Substitutions in a minibinder against pyridoxamine 5'-phosphate oxidase

The target was pyridoxamine 5'-phosphate oxidase from Sanguibacter.

Target sequence: MVHSAPAHDPGRSGVSWGTFVREAPDLADQVRERFEAHSQHVLATLTIIGSPRVSGASVGWWRDELWIAAPPGSHKARDLRADARLALHSNPGDGTVGDARVGGLAVDLVGGDARDDLLAHSGLAASTDVFLVRLRTVRSTAPVVEHGPLETSRWRSGHGAHEH

Starting binder: MEKEIELTLEYDPALSGLENAERWADRLAEAQKRNPEIGDAVAAELDKAEEQGLFDKTFTIRVEVPERS

Predicted structure:
Amino acid sequence: MVHSAPAHDPGRSGVSWGTFVREAPDLADQVRERFEAHSQHVLATLTIIGSPRVSGASVGWWRDELWIAAPPGSHKARDLRADARLALHSNPGDGTVGDARVGGLAVDLVGGDARDDLLAHSGLAASTDVFLVRLRTVRSTAPVVEHGPLETSRWRSGHGAHEH
Amino acid sequence: MEKEIELTLEYDPALSGLENAERWADRLAEAQKRNPEIGDAVAAELDKAEEQGLFDKTFTIRVEVPERS
């Protein structure tokens, strides 16, 4: 990216998984590995009055998108429709390989061919609520050397690394 | 045999609701590393805490997990 500001502000709107992969391919591989290692993770959302909520969540990939699945009528689905801000934290398992956290915005995938294709491709029930993630921040931990301590890597959409 | 694990979820009013929720998620994930079977018990206690209106303040939950030999 040229140092001049982009035409839109991805720092506020976040980026697709595909854009994240292009910007930070090694970090994206780590994040995907962490979320694919377990079937359920932690989702952080905001209640209608702005209080924090945490819940379990299933995630997956479809085309260049990271998605979150929610039962219809669930608290998490209602939260995300009222305030799209979210964070995901991967299930750390036994803690030896590290974990990942994603902060971003939910895009409610309502109706139409895209939703139908995602549901069919992912094996999700037709009534499932699906939200695409626009990534704003990522944190991942991993051992840099075999059996060594975990080291933290971070990424932010529209980050100031190109501003100075 | 079971043991009781105590988790304090800190609410900082200087932080946004989402920032507090992210910190809660981190705390729960750390507890899960040390107690892999804690997840369902924590979820149940958080449901109770929400019903009690505790999500805008610091509170402690107590969960029982199988003790590892």

Every structure and outcome here was computed, and none was measured.

1. The first step, p.Trp24Lys, replaced a tryptophan in the binder's first helix that lay against target Pro52 and Val54. Compared with the starting sequence, it was predicted to reduce affinity. The variant could not be placed reliably on the target, perhaps because a charged, flexible lysine covers nonpolar side chains poorly next to a broad aromatic ring.

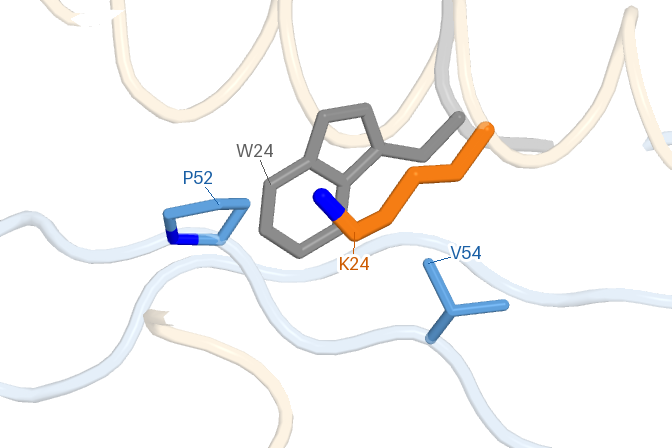
Binder p.Trp24Lys beside target Pro52 and Val54, with the old side chain gray, the new one orange and target residues blue. Throughout, dashed lines are the polar contacts of just the one model drawn; only those that persist from model to model count as bonds in the text.

2. The substitutions p.Trp24Val, p.Ala25Lys and p.Phe55Arg came together. Binder Trp24 had covered target Pro52 and Val54, neighboring Ala25 had touched target Val42, and loop residue Phe55 had rested on target Arg53. With these applied, binding was expected to go down, and the starting design remained the parent sequence. No dependable binding arrangement emerged. Lost aromatic surface and added positive charge were both plausible causes.

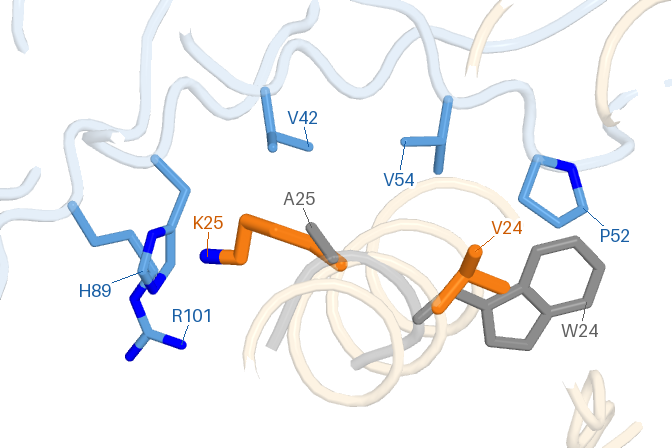
Binder p.Ala25Lys and p.Trp24Val near target Val42, Pro52 and Val54.

3. In the first helix, p.Glu22Gln, p.Leu28Asn and p.Ala29Asp changed residues that had touched target Ala87, Val54, and His89 with Pro92, respectively. Next to the parent sequence, the variant was modelled to bind worse and was dropped. Its position on the target was uncertain, though polar groups may have been costly to bury against this largely nonpolar surface.

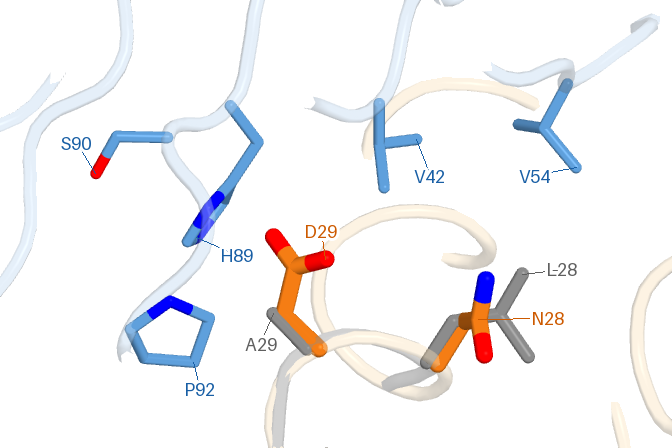
Binder p.Ala29Asp and p.Leu28Asn, laid onto the earlier design's pose, near target Val54, His89 and Pro92.

4. The substitution p.Gly39Tyr added a side chain at a second-helix position with no consistent target contact. Its predicted effect was strongly favorable, and it entered the parent sequence. The tyrosine lay against target Gln40, His41 and Val42, while binder Gln32 gained contact with target Asn91. Replacing flexible glycine may have both steadied the helix and extended the interface, neither of which necessarily required a ring.

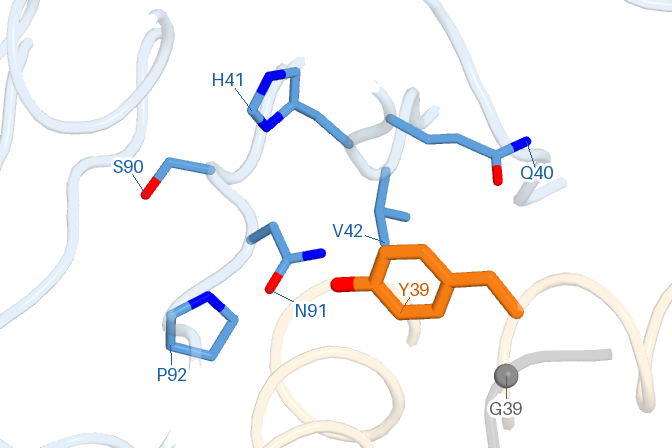
Binder p.Gly39Tyr near target Gln40, His41 and Val42.

5. Next came p.Leu18Met, p.Ala25Met and p.Ala43Gln. In the binder's first helix, Leu18 had touched target Leu46, Arg85 and Leu86, and Ala25 had touched target Val42; second-helix Ala43 had no stable partner. The set was predicted to enhance affinity and was carried forward. Met18 kept the same partners, Met25 spread across target Val42, Ala44, Ala87, Leu88 and His89, and Gln43 hydrogen-bonded to the backbone of target Gly56. Fuller packing and the new bond probably outweighed contacts lost elsewhere, but no substitution was tested alone.

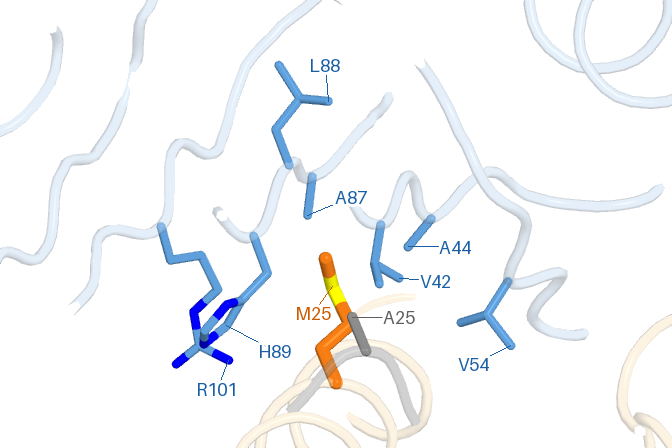
Binder p.Ala25Met among target Val42, Ala44, Ala87, Leu88 and His89.

6. The substitution p.Lys33Leu removed a first-helix lysine that touched target Pro92, Asp94 and Gly95 and formed a salt bridge with target Asp99. Binding was expected to stay flat, and the parent sequence stood. Leucine still met target Pro92 and Asp94 without the bridge, suggesting that this charge pair contributed little overall.

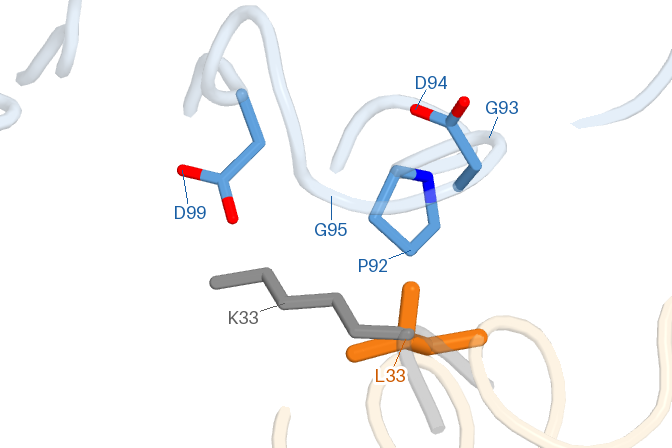
Binder p.Lys33Leu near target Pro92, Asp94 and Asp99.

7. In the second helix, p.Glu50Met replaced a glutamate that formed a salt bridge with target Arg53 and touched target His75. The variant was modelled to bind about as well as the parent sequence and was not kept. Methionine stayed against target Arg53, and binder Phe55 gained contacts with target Thr47 and Ser51, which may have offset the lost charge pair.

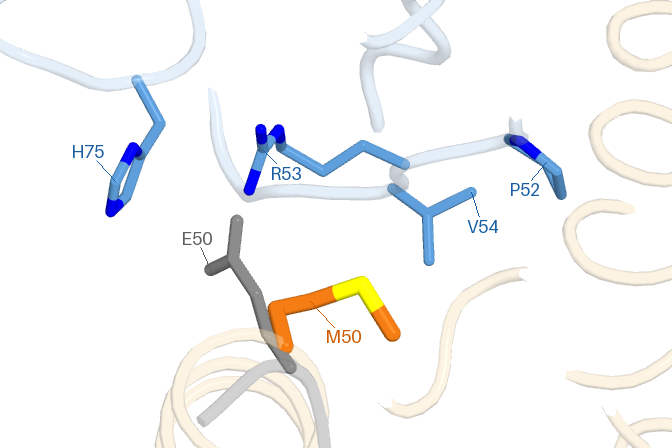
Binder p.Glu50Met near target Arg53 and His75.

8. The substitution p.Lys33Arg changed the lysine beside the target's Pro92 loop and Asp99. The computed effect was neutral, so lysine stayed. Arginine touched target Pro92 and Gly95 and preserved the salt bridge, as might be expected of another long, positive side chain.

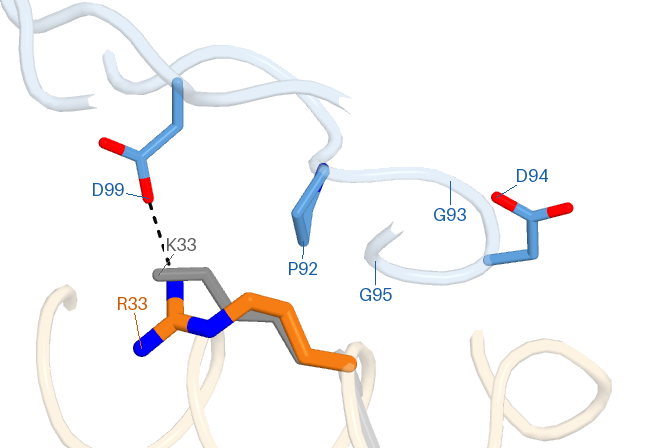
Binder p.Lys33Arg near target Pro92, Gly95 and Asp99.

9. With p.Tyr39Asp, the binder exchanged a tyrosine that contacted and hydrogen-bonded to target Gln40 and His41. This was predicted to preserve affinity, and the parent sequence kept tyrosine. Aspartate hydrogen-bonded to target Asn91 instead. The ring therefore seemed dispensable when another side chain could find its own partner.

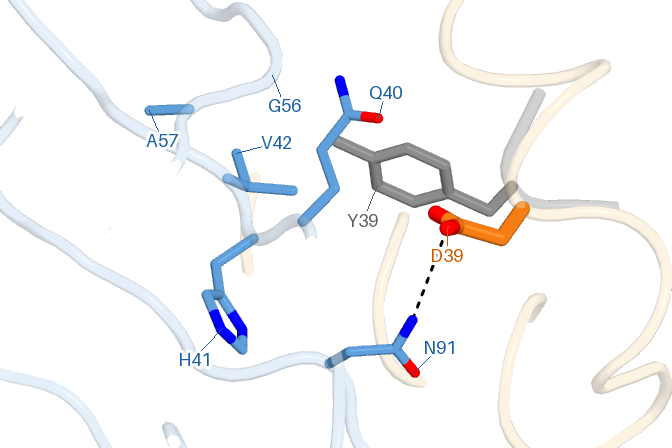
Binder p.Tyr39Asp near target Gln40, His41 and Asn91.

10. The substitution p.Glu50Asp shortened the acidic side chain lying against target Arg53 and His75. With it applied, binding was expected to go up, and it joined the parent sequence. Aspartate kept the salt bridge to target Arg53 and added a hydrogen bond to target His75, while binder Asn20 and Asp56 picked up target Pro52 and Ile49, respectively. The shorter chain probably held its carboxylate in a better position to serve both partners.

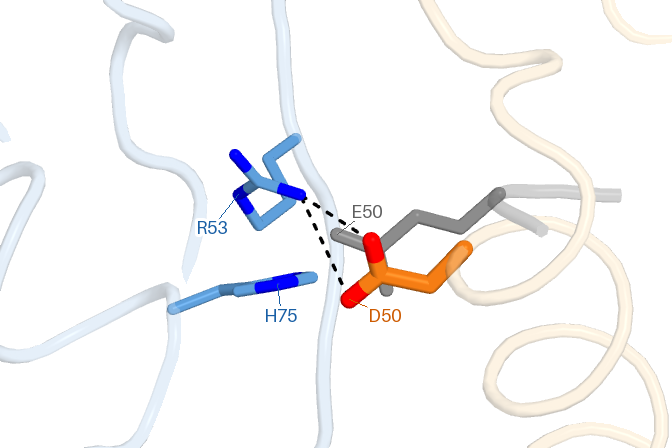
Binder p.Glu50Asp with target Arg53 and His75.

11. This step combined p.Tyr11Gln, p.Leu46Trp and p.Phe55Leu. Binder loop residue Tyr11 had touched target Pro52, second-helix Leu46 had touched target Val54, and Phe55 had covered target Arg53 and Val54. The variant was modelled to bind far worse and was discarded. Gln11 and Leu55 still reached target Pro52 and Arg53, and Trp46 hydrogen-bonded to the backbone of target Val54. However, binder Gln43 and Asp50 lost their hydrogen bonds to target Gly56 and His75, suggesting that the redistributed bulk had shifted the second helix.

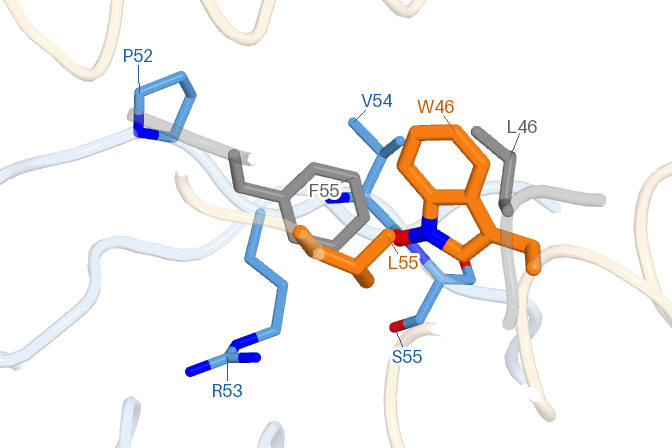
Binder p.Phe55Leu and p.Leu46Trp near target Arg53, Val54 and Ser55.

12. The substitutions p.Met25Tyr, p.Lys33Met and p.Phe55Trp altered the binder's contacts with the target's Val42 and Ala87 patch, Pro92 loop and Asp99, and Arg53 and Val54, respectively. The predicted effect was unfavorable, and none was kept. Trp55 reached more of the target, but Tyr25 touched only target Val42 and His89. Met33 lacked the bridge to target Asp99, and binder Asp26 lost its bridge to target Arg139. A rigid ring may have fitted position 25 poorly, though its share of the loss was unknown.

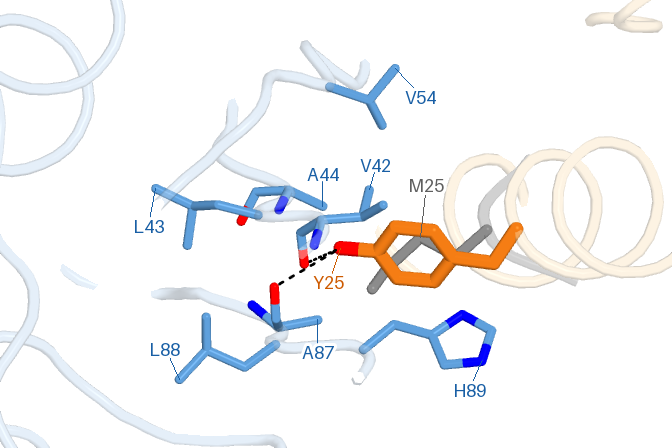
Binder p.Met25Tyr near target Val42, Ala44, Ala87 and His89.

13. Next were p.Gln32Tyr, p.Tyr39Trp and p.Asp56Gly. Binder Gln32, in the first helix, had hydrogen-bonded to target Asn91 and touched Pro92; Tyr39 had met target Gln40 and His41; and loop residue Asp56 had met target Ile49. The set was predicted to preserve affinity and was not adopted. Tyr32 retained target Pro92, Trp39 extended to target Val42 and Asn91, and Gly56 only grazed target Ser51. Wider packing may have balanced the lost hydrogen bonds.

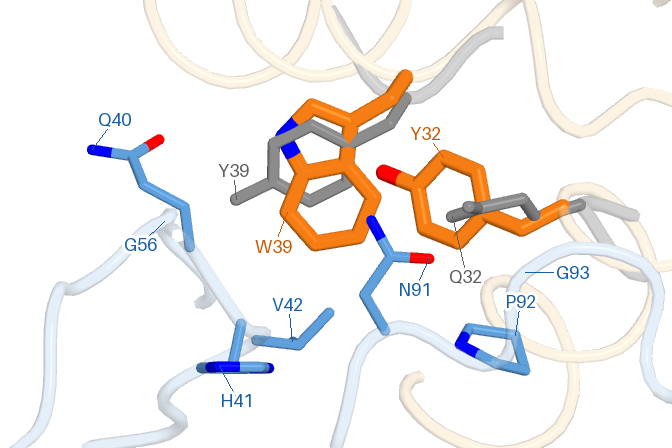
Binder p.Tyr39Trp and p.Gln32Tyr near target Gln40, His41, Asn91 and Pro92.

14. The substitution p.Met25Glu put a charge where methionine spanned target Val42, Ala44 and Ala87 through His89. Binding was expected to stay flat, so methionine remained. Glutamate kept most of those contacts and hydrogen-bonded to the backbone of target Ala44, which perhaps repaid the cost of taking its charge out of water.

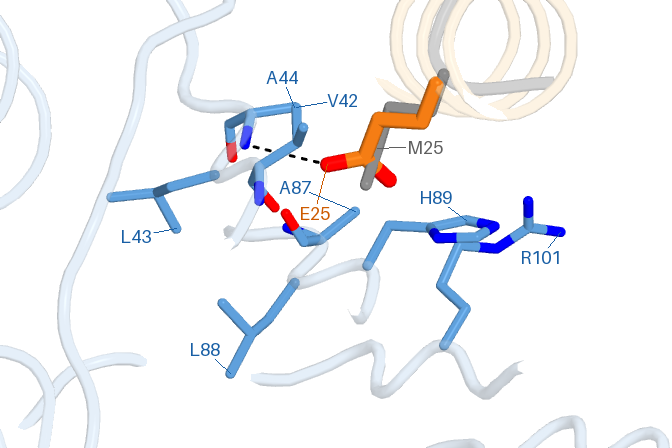
Binder p.Met25Glu near target Val42, Ala44, Ala87 and His89.

15. In the first helix, p.Glu22Asp shortened a residue that only brushed target Arg101. The variant was modelled to bind about equally well and was set aside. Aspartate formed a salt bridge with that arginine, so the contacts alone did not explain the unchanged result.

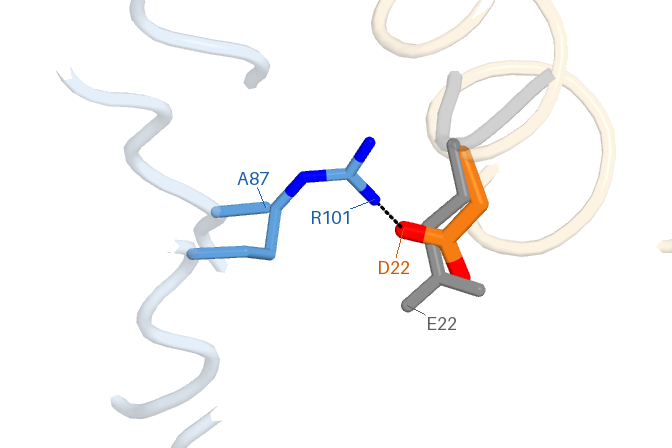
Binder p.Glu22Asp with target Ala87 and Arg101.

16. The substitution p.Met18Lys replaced the methionine resting on target Leu46, Arg85 and Leu86. Its computed effect was neutral, leaving the parent sequence unchanged. Lysine made only glancing contact with target Leu46, which suggested that this patch contributed little.

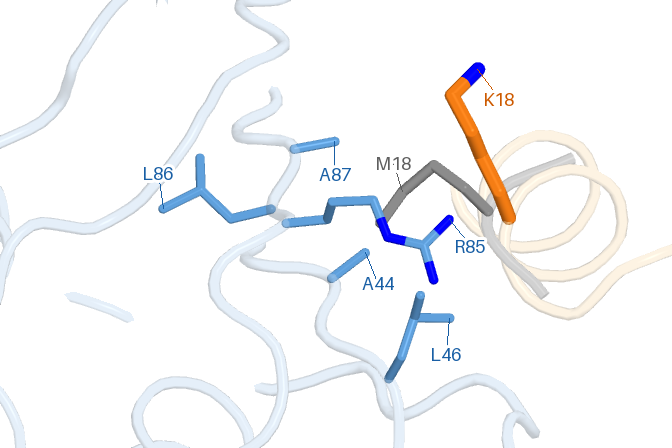
Binder p.Met18Lys near target Leu46, Arg85 and Leu86.

17. This step joined p.Lys33Val, p.Tyr39Asn and p.Phe55Thr. The old residues had engaged the target's Pro92 loop and Asp99, Gln40 and His41, and Arg53 and Val54, respectively. Binding was expected to fall steeply, and the set was rejected. Val33 stayed on the loop and Asn39 hydrogen-bonded to target Asn91, but Thr55 made no lasting contact. Binder Asp50 also lost its bridge to target Arg53, and binder Gln43 its backbone bond. Since positions 33 and 39 had tolerated other changes, losing Phe55 was the likeliest cause, though it was not isolated.

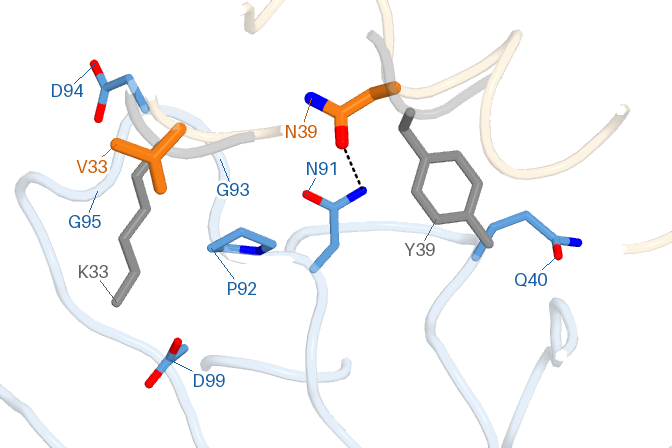
Binder p.Lys33Val and p.Tyr39Asn near target Gln40, Asn91, Pro92 and Asp99.

18. With p.Met25Ile, a branched side chain replaced the methionine on the target strands around Val42 and Ala87. The variant was modelled to bind about as well as the parent sequence, which was retained. Isoleucine touched target Val42, Ala87, His89 and Arg101, and binder Glu22 formed a salt bridge with that arginine. A similarly sized nonpolar residue apparently filled the space adequately.

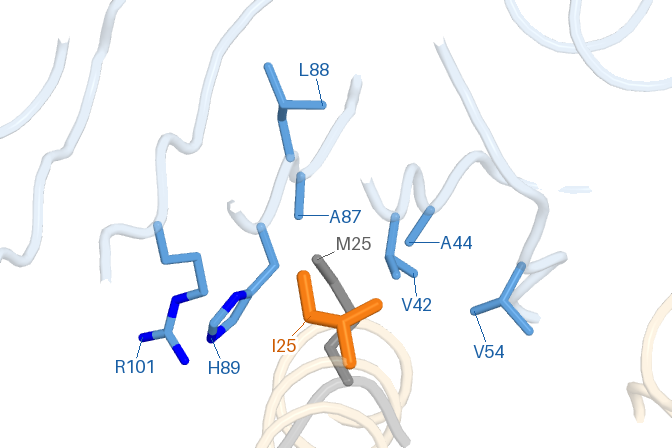
Binder p.Met25Ile near target Val42, Ala87, His89 and Arg101.

19. The substitution p.Asp56His changed the loop residue lying against target Ile49. It was predicted to preserve affinity and was not carried forward. Histidine only skimmed target Ile49 and Ser51, implying that little depended on this contact.

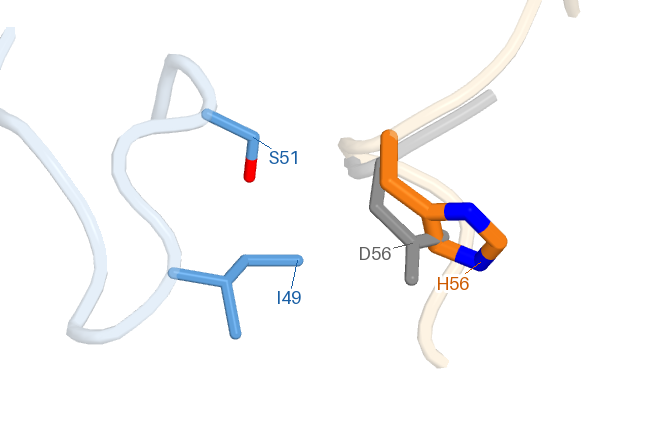
Binder p.Asp56His with target Ile49 and Ser51.

The best design arose in step 10 and carried p.Leu18Met, p.Ala25Met, p.Gly39Tyr, p.Ala43Gln and p.Glu50Asp. It was predicted to bind far better than the starting sequence, with a confidently modelled interface.

Final binder: MEKEIELTLEYDPALSGMENAERWMDRLAEAQKRNPEIYDAVQAELDKADEQGLFDKTFTIRVEVPERS

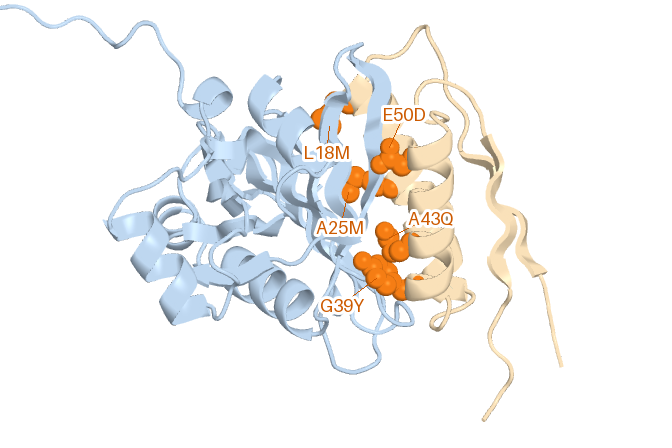
The final complex, with the target pale blue, the binder pale orange and side chains that differ from the start as orange spheres.

The predictions favored a binder that covered target Pro52, Arg53 and Val54 with large hydrophobic side chains, here Tyr11, Trp24, Leu46 and Phe55. Every variant that changed binder Trp24 or Phe55 fared worse, although only Trp24 was changed alone. Beside that patch, aspartate was the preferred residue at binder position 50, where it engaged target Arg53 and His75.

On the binder, position 25 suited a medium-sized side chain, with methionine, isoleucine and glutamate about equal. Position 39 favored a side chain able to reach the target, whether tyrosine or aspartate, over glycine. Binder Gln43 supplied a hydrogen bond to the backbone of target Gly56 that vanished in both of the steepest losses. Binder positions 18, 22, 33 and 56 tolerated the single substitutions tried, and an added salt bridge did not guarantee a gain.

The predictions argued against lysine at binder position 24, and against combinations that made the first helix's nonpolar face polar or reshaped the packing around binder Leu46 and Phe55.